The binder covered a mostly helical patch on a transcriptional regulator from Hyphomicrobiales, where leucine and phenylalanine side chains lay among charged residues. The binder was a nanobody (VHH) of 114 residues.

Target sequence, possibly a single domain of the protein: MLYIGPMAKRHDTGLSLALKAMGTAEKLATELRITPQAVSQWEKVPLTRVFDVERATGISRHQLRPDFFGERPEAMA

Starting nanobody: QVQLVESGGGLVQAGGSLRLSCAASGSTVSDDVIGWYRQAPGKQRELVAAIFPGDRKYYADSVKGRFTLSRDNAKNTVYLQMNSLKPEDTAVYYCNVNETPDYWGQGTQVTVSS

A model of the two together, with the target as the first chain:
């Protein structure tokens, strides 16, 4: 098992899930049409990007930012 | 610096309505996520509703269908229309630009009597 930064205390769980889903920060950046440098500066998935990241990765907004949305699944429409 | 001013709170009977205002300065409400939070005595502050760039809106399950967000970009103001109010909605309501939570206003008290 090799993943860079396994004990980095600044990695956010939601951001880590999004990066793992895409494989690389570069691939996520490409899907969002932003630079890899912008993604590399994130400590958390930005709220302004959270729905775009949800769409690109399949990781729910509640998993991406539980601090904002809470950990409950969104109710059915 | 970013300044946020909440207003529009008050005492209302259950089933009543109030409109809260969040006026921002030093920031453009159309470019950021603006969230409404509330805190009842003895409870943690919770997200109630948020408006995102492009006017996407999020509502907590407890208020969905009763609360409505709107934005007036010319006035740099976000409104929370609260209808069908319940005693459980009693709290101090705050608005915030969520990427910078250090810019909390004093809040506006909403009290819903039964």
């Amino acid at each position: 098992m090799l993943y860079i930064g396994p004990m980095a205390k600044r990695h956010d769980t939601g951001l880590s899930l999004a990066l793992k889903a895409m494989g690389t920060a570069e691939k996520l950046a490409t899907e969002l049409r932003i630079t890899p440098q912008a993604v590399s500066q994130w400590e958390k998935v930005p709220l302004t990007r959270v729905f775009d990241v949800e769409r690109a990765t399949g990781i729910s907004r509640h998993q991406l930012r539980p601090d904002f949305f809470g950990e409950r699944p969104e109710a059915m429409a | 610096q970013v300044q946020l001013v909440e207003s529009g709170g008050g005492l209302v009977q259950a089933g009543g309505s109030l409109r809260l205002s969040c006026a921002a300065s030093g920031s453009t409400v159309s470019d950021d996520v603006i969230g409404w939070y509330r805190q009842a005595p003895g409870k943690q502050r919770e997200l109630v509703a948020a408006i995102f760039p492009g006017d996407r809106k999020y509502y907590a399950d407890s208020v969905k269908g009763r609360f409505t967000l709107s934005r007036d970009n010319a006035k740099n103001t976000v409104y929370l229309q609260m209808n069908s109010l319940k005693p459980e909605d009693t709290a101090v309501y705050y608005c915030n630009v969520n990427e910078t939570p250090d810019y909390w206003g004093q809040g506006t008290q909403v009290t819903v009597s039964s």

On the target, the patch comprised L47, T48, V50, F51, R61, H62, D67, F68 and F69 in helices, and K44, P46 and R65 in loops. Residues are numbered sequentially along each chain, without an antibody numbering scheme. Nothing was measured experimentally, and all structures and effects on binding are computational predictions. In each round a script changed the template, meaning the best design so far, and the variant was compared with it.

## Round 1: A50S

A50S, in CDR2, gave a predicted loss. Serine added a polar hydroxyl to a small nonpolar side chain. Neither the starting design nor the variant could be placed reliably on the target, so no contact explained the difference. The starting design remained the template.

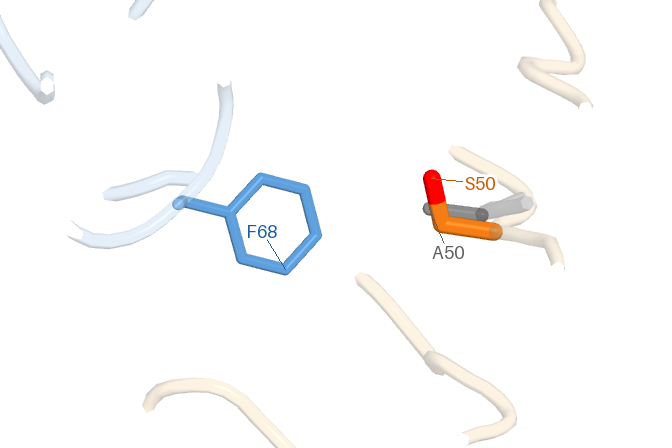
A50S near target F68, with the old side chain in gray, the new one in orange and target residues in blue. Each close-up shows one of several predicted models, with close polar atoms joined by dashes; the text follows the consensus of the predictions, so the two can differ.

## Round 2: N98G and T100D

The CDR3 pair N98G and T100D came out ahead in the prediction and was carried forward. The nanobody now had a defined position on the target, with G98 grazing target F68 and D100 making no consistent contact. Removing the asparagine side chain may have let the loop approach the hydrophobic surface, but the contributions of the two changes could not be separated.

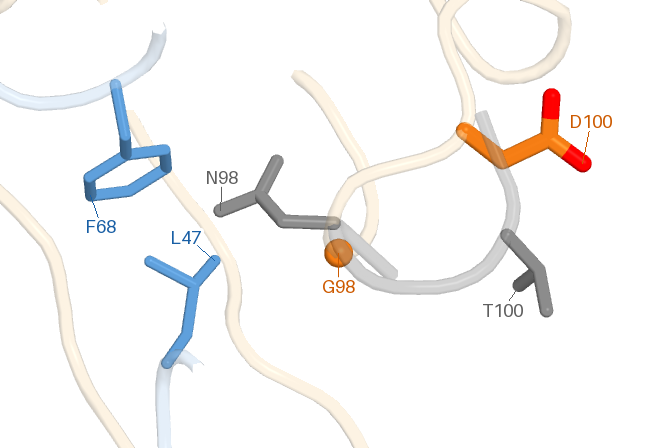
N98G and T100D, shown with target L47 and F68.

## Round 3: V33T and R56E

Combining V33T in CDR1 with R56E in CDR2 produced a predicted loss, and both were discarded. In the template, V33 rested against target L47 and F68, while R56 lay on target F51, close to the like charge of target R55. The variant had no reliable placement. Threonine brought a hydroxyl to a hydrophobic contact, and glutamate, though opposite in charge to R55, may have suited the F51 ring poorly. Either could have been responsible.

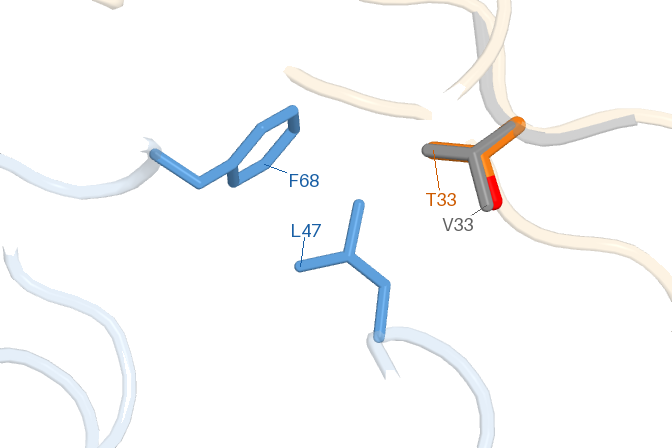
V33T beside target L47 and F68, with the variant laid onto the earlier design's pose.

## Round 4: E99I

With E99I in CDR3, the design fell far behind in the prediction. E99 had formed a salt bridge with target R65, hydrogen-bonded to the backbone of target L47 and packed against that leucine. Isoleucine has no side-chain group capable of those polar interactions, which probably explains why the model no longer settled on a binding position. E99 was retained.

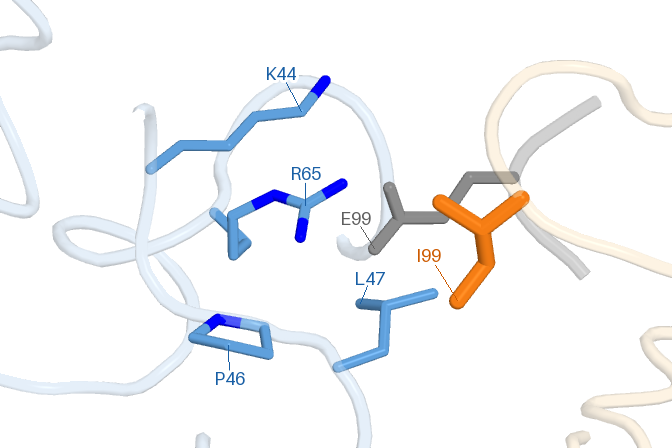
E99I with target K44, P46, L47 and R65, the variant being superimposed on the earlier design's pose.

## Round 5: A50P and Y58V

A predicted loss followed the CDR2 changes A50P and Y58V, and neither was kept. A50 had sat against target F68, and Y58 against target R61 and F69; the variant's position was uncertain. Proline can distort a β-strand, and valine lacks the reach and flat face of tyrosine, so both were plausible causes.

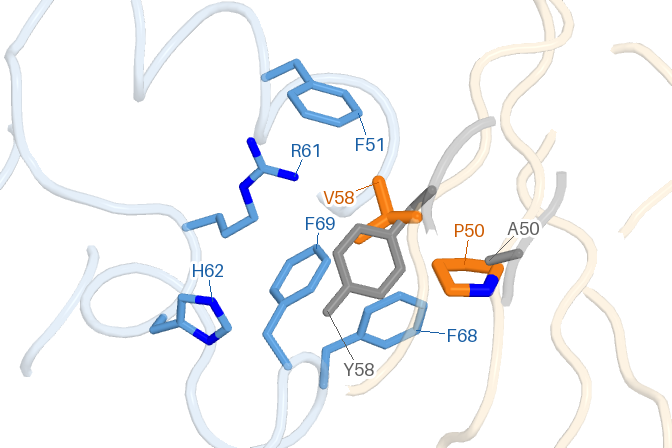
Y58V and A50P, shown with target F51, R61, H62, F68 and F69.

## Round 6: D32I

D32I, in CDR1, yielded a predicted gain and entered the template. Neither aspartate nor isoleucine contacted the target consistently, and the neighboring V33 lost its contact with target F68. The contacts therefore did not explain the gain, although an indirect effect on loop shape or charge was possible.

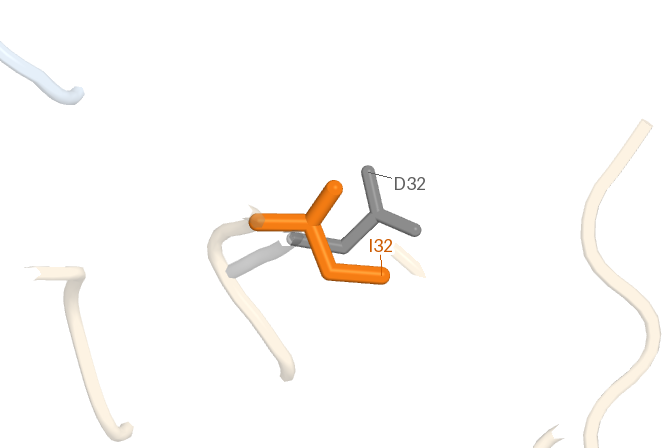
D32I, with no target residue close enough to be drawn.

## Round 7: R56Y

The CDR2 change R56Y led to a large predicted loss and was dropped. Tyrosine preserved the packing on target F51 and added a hydrogen bond to target R61. Elsewhere, however, binder D100 lost a salt bridge that it had by then formed with target K44. The rigid ring may have shifted the nanobody, gaining a local bond at the expense of the wider fit.

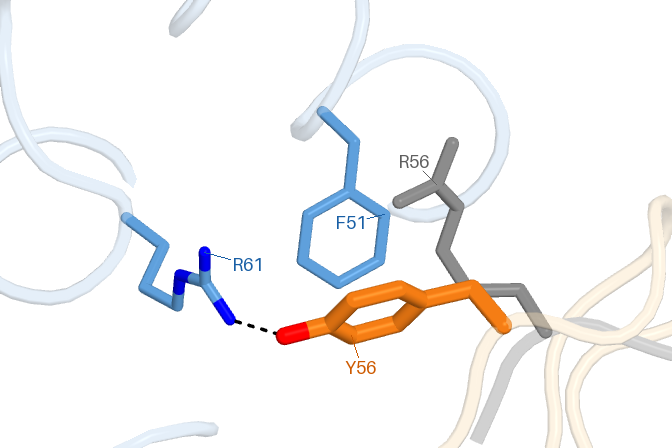
R56Y alongside target F51 and R61.

## Round 8: P53N

The prediction was essentially unchanged by P53N in CDR2. Asparagine lay against target T48 just as proline had, suggesting that this contact did not depend on the proline ring. The template kept P53.

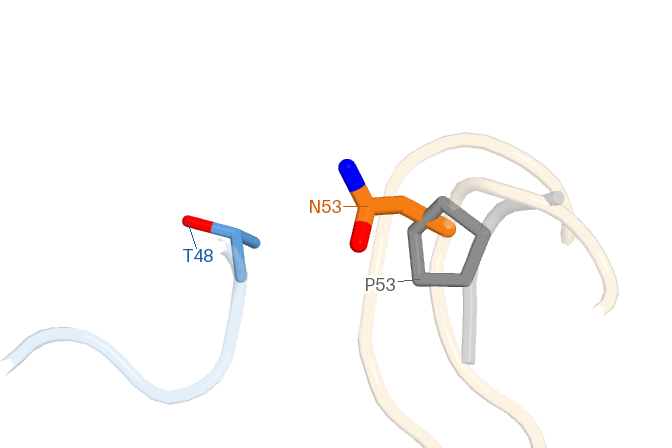
P53N next to target T48.

## Round 9: G98I

G98I put the design far behind the template in the prediction. This CDR3 glycine had only brushed target L47 and F68, and with isoleucine no dependable binding position emerged. Although the neighbors were hydrophobic, there may have been too little room for a branched side chain, or the loop may have needed the backbone freedom of glycine. G98 stayed.

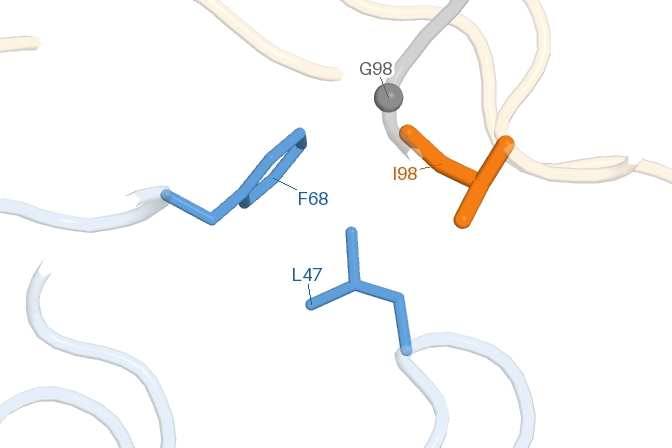
G98I, shown with target L47 and F68.

## Round 10: E99T

A large predicted loss came with E99T, which was not adopted. The glutamate's links to target R65 and the target L47 backbone gave way to an uncertain placement. Threonine can form hydrogen bonds, but it is short and uncharged, so polarity alone appeared insufficient here.

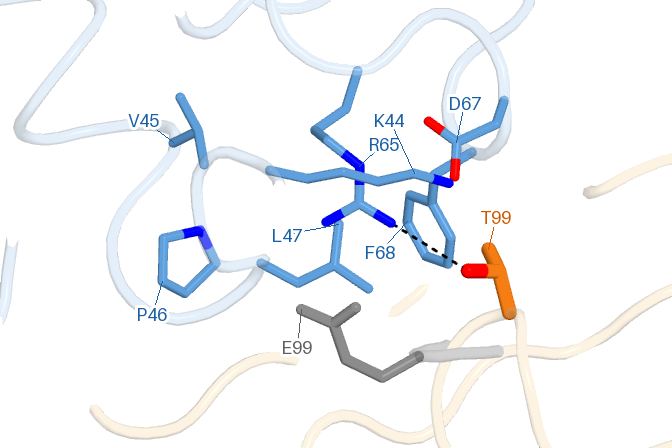
E99T among target K44, V45, P46, L47, R65, D67 and F68.

## Round 11: E99V

E99V came out far behind in the prediction, leaving the template as it was. The variant could not be positioned with confidence. Valine might have offered a nonpolar surface to target L47, but its side chain could replace neither the hydrogen bond to that residue's backbone nor the charge pairing with target R65.

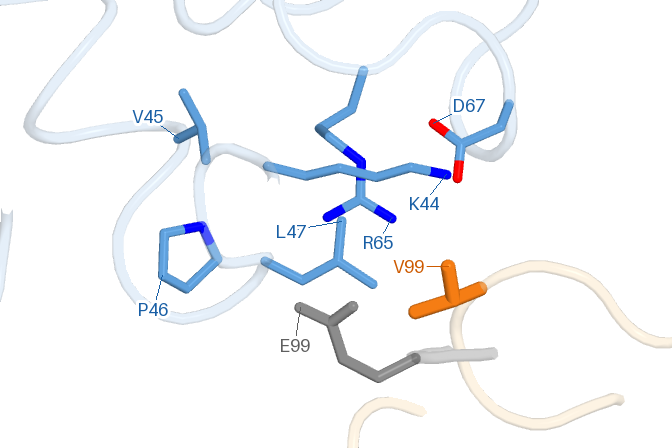
E99V among target K44, V45, P46, L47, R65 and D67.

## Round 12: F52H and G98E

Together, F52H in CDR2 and G98E in CDR3 caused a large predicted loss and were set aside. F52 had nestled against target L47, F51 and F69, with G98 at the edge of target L47 and F68. No reliable arrangement was found for the variant. Both changes brought polar groups to a hydrophobic surface, and glutamate also added bulk, but the cost could not be assigned to either alone.

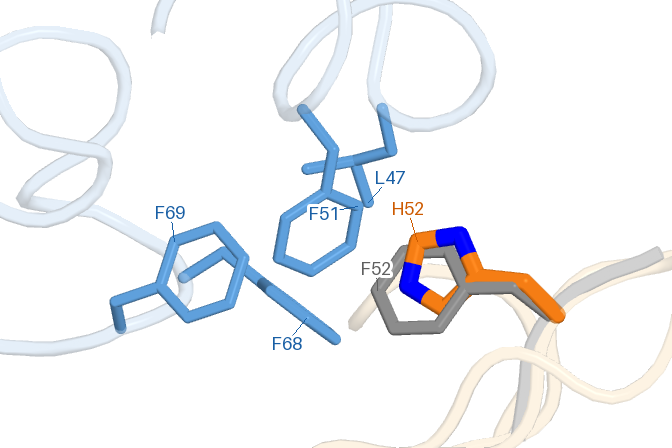
F52H with target L47, F51, F68 and F69, the variant being overlaid on the earlier design's pose.

## Round 13: E99L

For E99L, the predicted loss was large, and glutamate was kept. Leucine is closer to glutamate in size than valine or threonine is, yet the nanobody again lacked a well-defined position. This suggested that filling the space beside target L47 was not enough without the carboxylate's polar interactions.

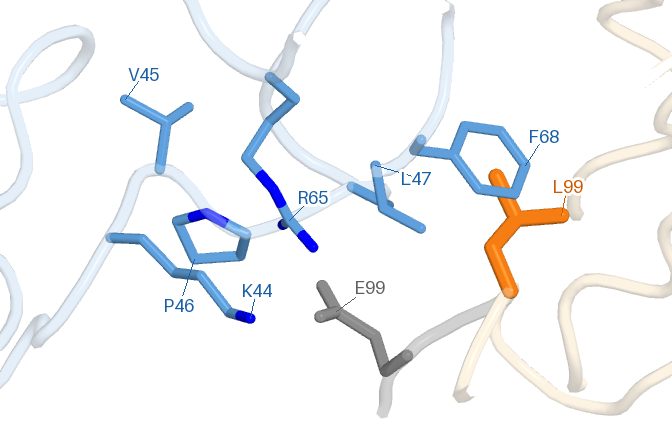
E99L with target K44, V45, P46, L47, R65 and F68, the variant being laid onto the earlier design's pose.

## Round 14: F52Q and Y58D

The variant carrying F52Q and Y58D finished far behind in the prediction and was not taken further. It lacked the CDR2 rings that had covered target L47, F51 and F69 (F52) and target R61 and F69 (Y58), and its placement was unresolved. Aspartate could in principle have paired with R61, but the combined loss of aromatic surface probably outweighed any such benefit.

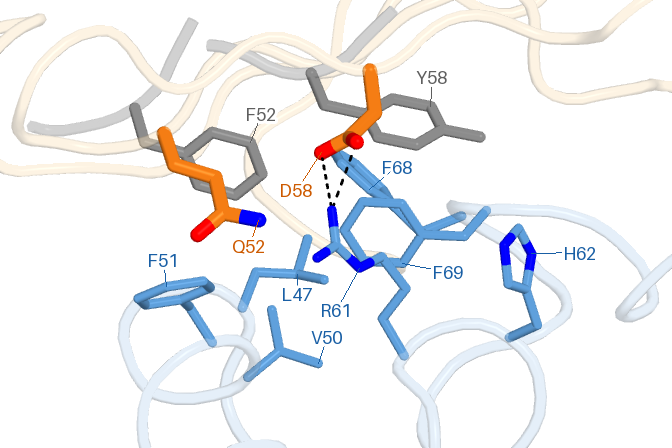
F52Q and Y58D, shown with target L47, V50, F51, R61, H62, F68 and F69.

## Round 15: G98W

G98W resulted in a large predicted loss, so glycine remained. Where G98 had lightly touched target L47 and F68, tryptophan left the complex without a credible arrangement. As with isoleucine, the result was consistent with a tight space or a loop conformation that favored glycine.

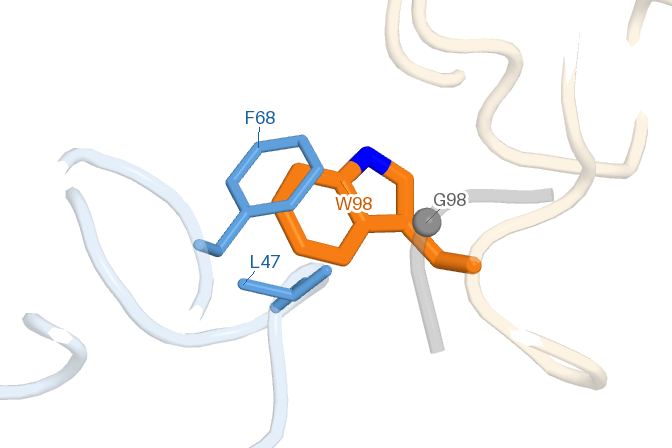
G98W near target L47 and F68, with the variant superimposed on the earlier design's pose.

## Round 16: F52W

F52W came out ahead in the prediction and became part of the template. Phenylalanine had packed against target L47, F51 and F69. Tryptophan lay against target F51, F68 and F69 and formed a hydrogen bond to the backbone of target L47. The indole appeared to suit the site because it combined a broad face for the phenylalanine cluster with an NH group able to donate to a backbone carbonyl.

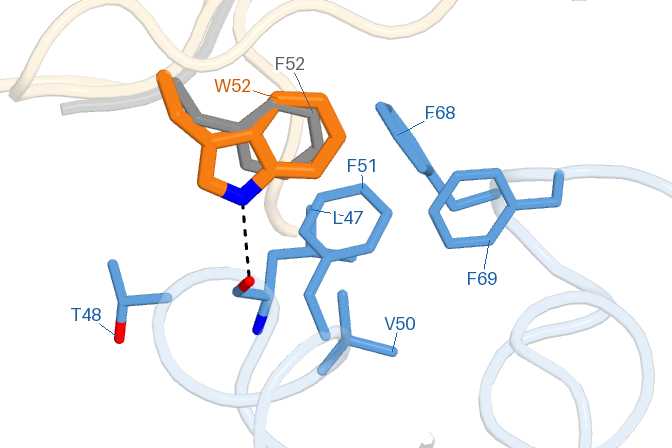
F52W, shown with target L47, T48, V50, F51, F68 and F69.

## Round 17: W52Y

Changing the same position with W52Y brought a large predicted loss, and tryptophan was retained. Tyrosine rested on target L47, T48 and F51, without the backbone hydrogen bond or the contacts with target F68 and F69. Binder Y58 also lost its packing on target R61. A ring bearing a donor was apparently insufficient unless it had the shape and donor position of indole.

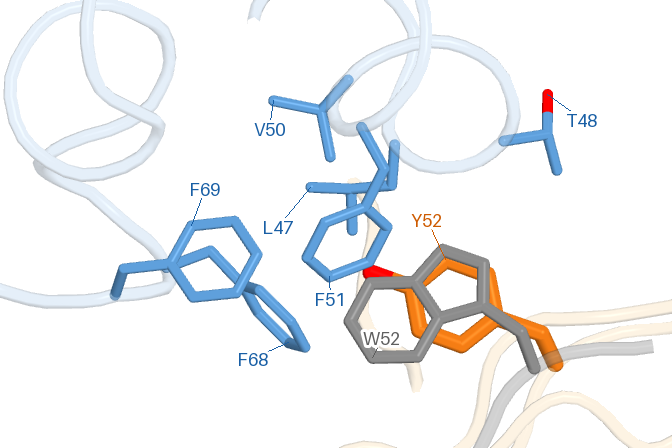
W52Y, shown with target L47, T48, V50, F51, F68 and F69.

## Round 18: R56Q

R56Q left the design about level with the template in the prediction and was not carried forward. Glutamine packed on target F51 as arginine had. A positive charge thus seemed unnecessary here, and the flexible chain common to both residues may have been what mattered.

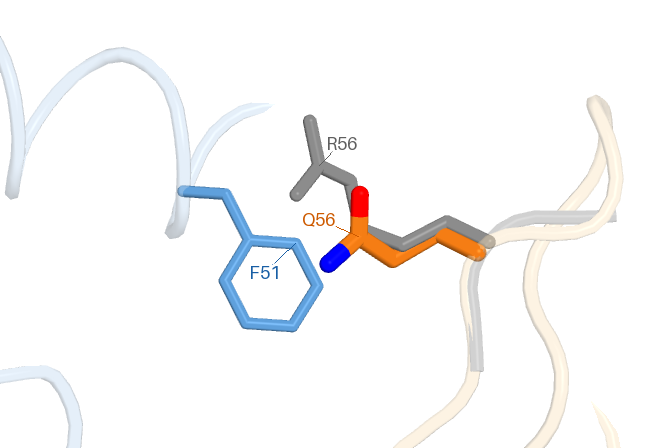
R56Q beside target F51.

## The resulting design and the target's preferences

The best design was the round 16 variant, carrying D32I, F52W, N98G and T100D. It came out far ahead of the starting nanobody in the prediction, with moderate confidence in the modelled interface.

Final nanobody: QVQLVESGGGLVQAGGSLRLSCAASGSTVSDIVIGWYRQAPGKQRELVAAIWPGDRKYYADSVKGRFTLSRDNAKNTVYLQMNSLKPEDTAVYYCNVGEDPDYWGQGTQVTVSS

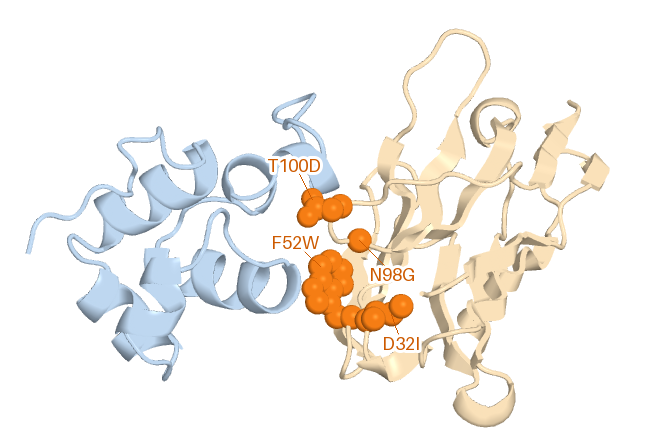
The whole final complex, with the target in pale blue, the binder in pale orange and the side chains that differ from the start as orange spheres.

The predictions favored nonpolar coverage of target L47, F51, F68 and F69, secured by well-placed polar bonds. Tryptophan was preferred at binder position 52, where it spanned the phenylalanines and bonded to the target L47 backbone. Glutamate was preferred at position 99, bonding to that same residue's backbone and pairing with target R65. Beside it, position 98 favored glycine.

Around this core, binder V33 met target L47, binder A50 met target F68, the binder's own framework L47 met target F68 and F69, and binder Y58 met target R61 and F69. Binder D100 paired with target K44, although it also lay near the like charge of target D67. Apart from A50S, these supporting positions were changed only in pairs or not at all, so their individual requirements were less certain. Position 56 accepted arginine or glutamine, position 53 accepted proline or asparagine, and isoleucine was favored over aspartate at 32 for reasons the contacts did not reveal.

The predictions argued against bulky side chains at binder position 98, hydrophobic or short uncharged replacements for E99, and tyrosine at either 52 or 56.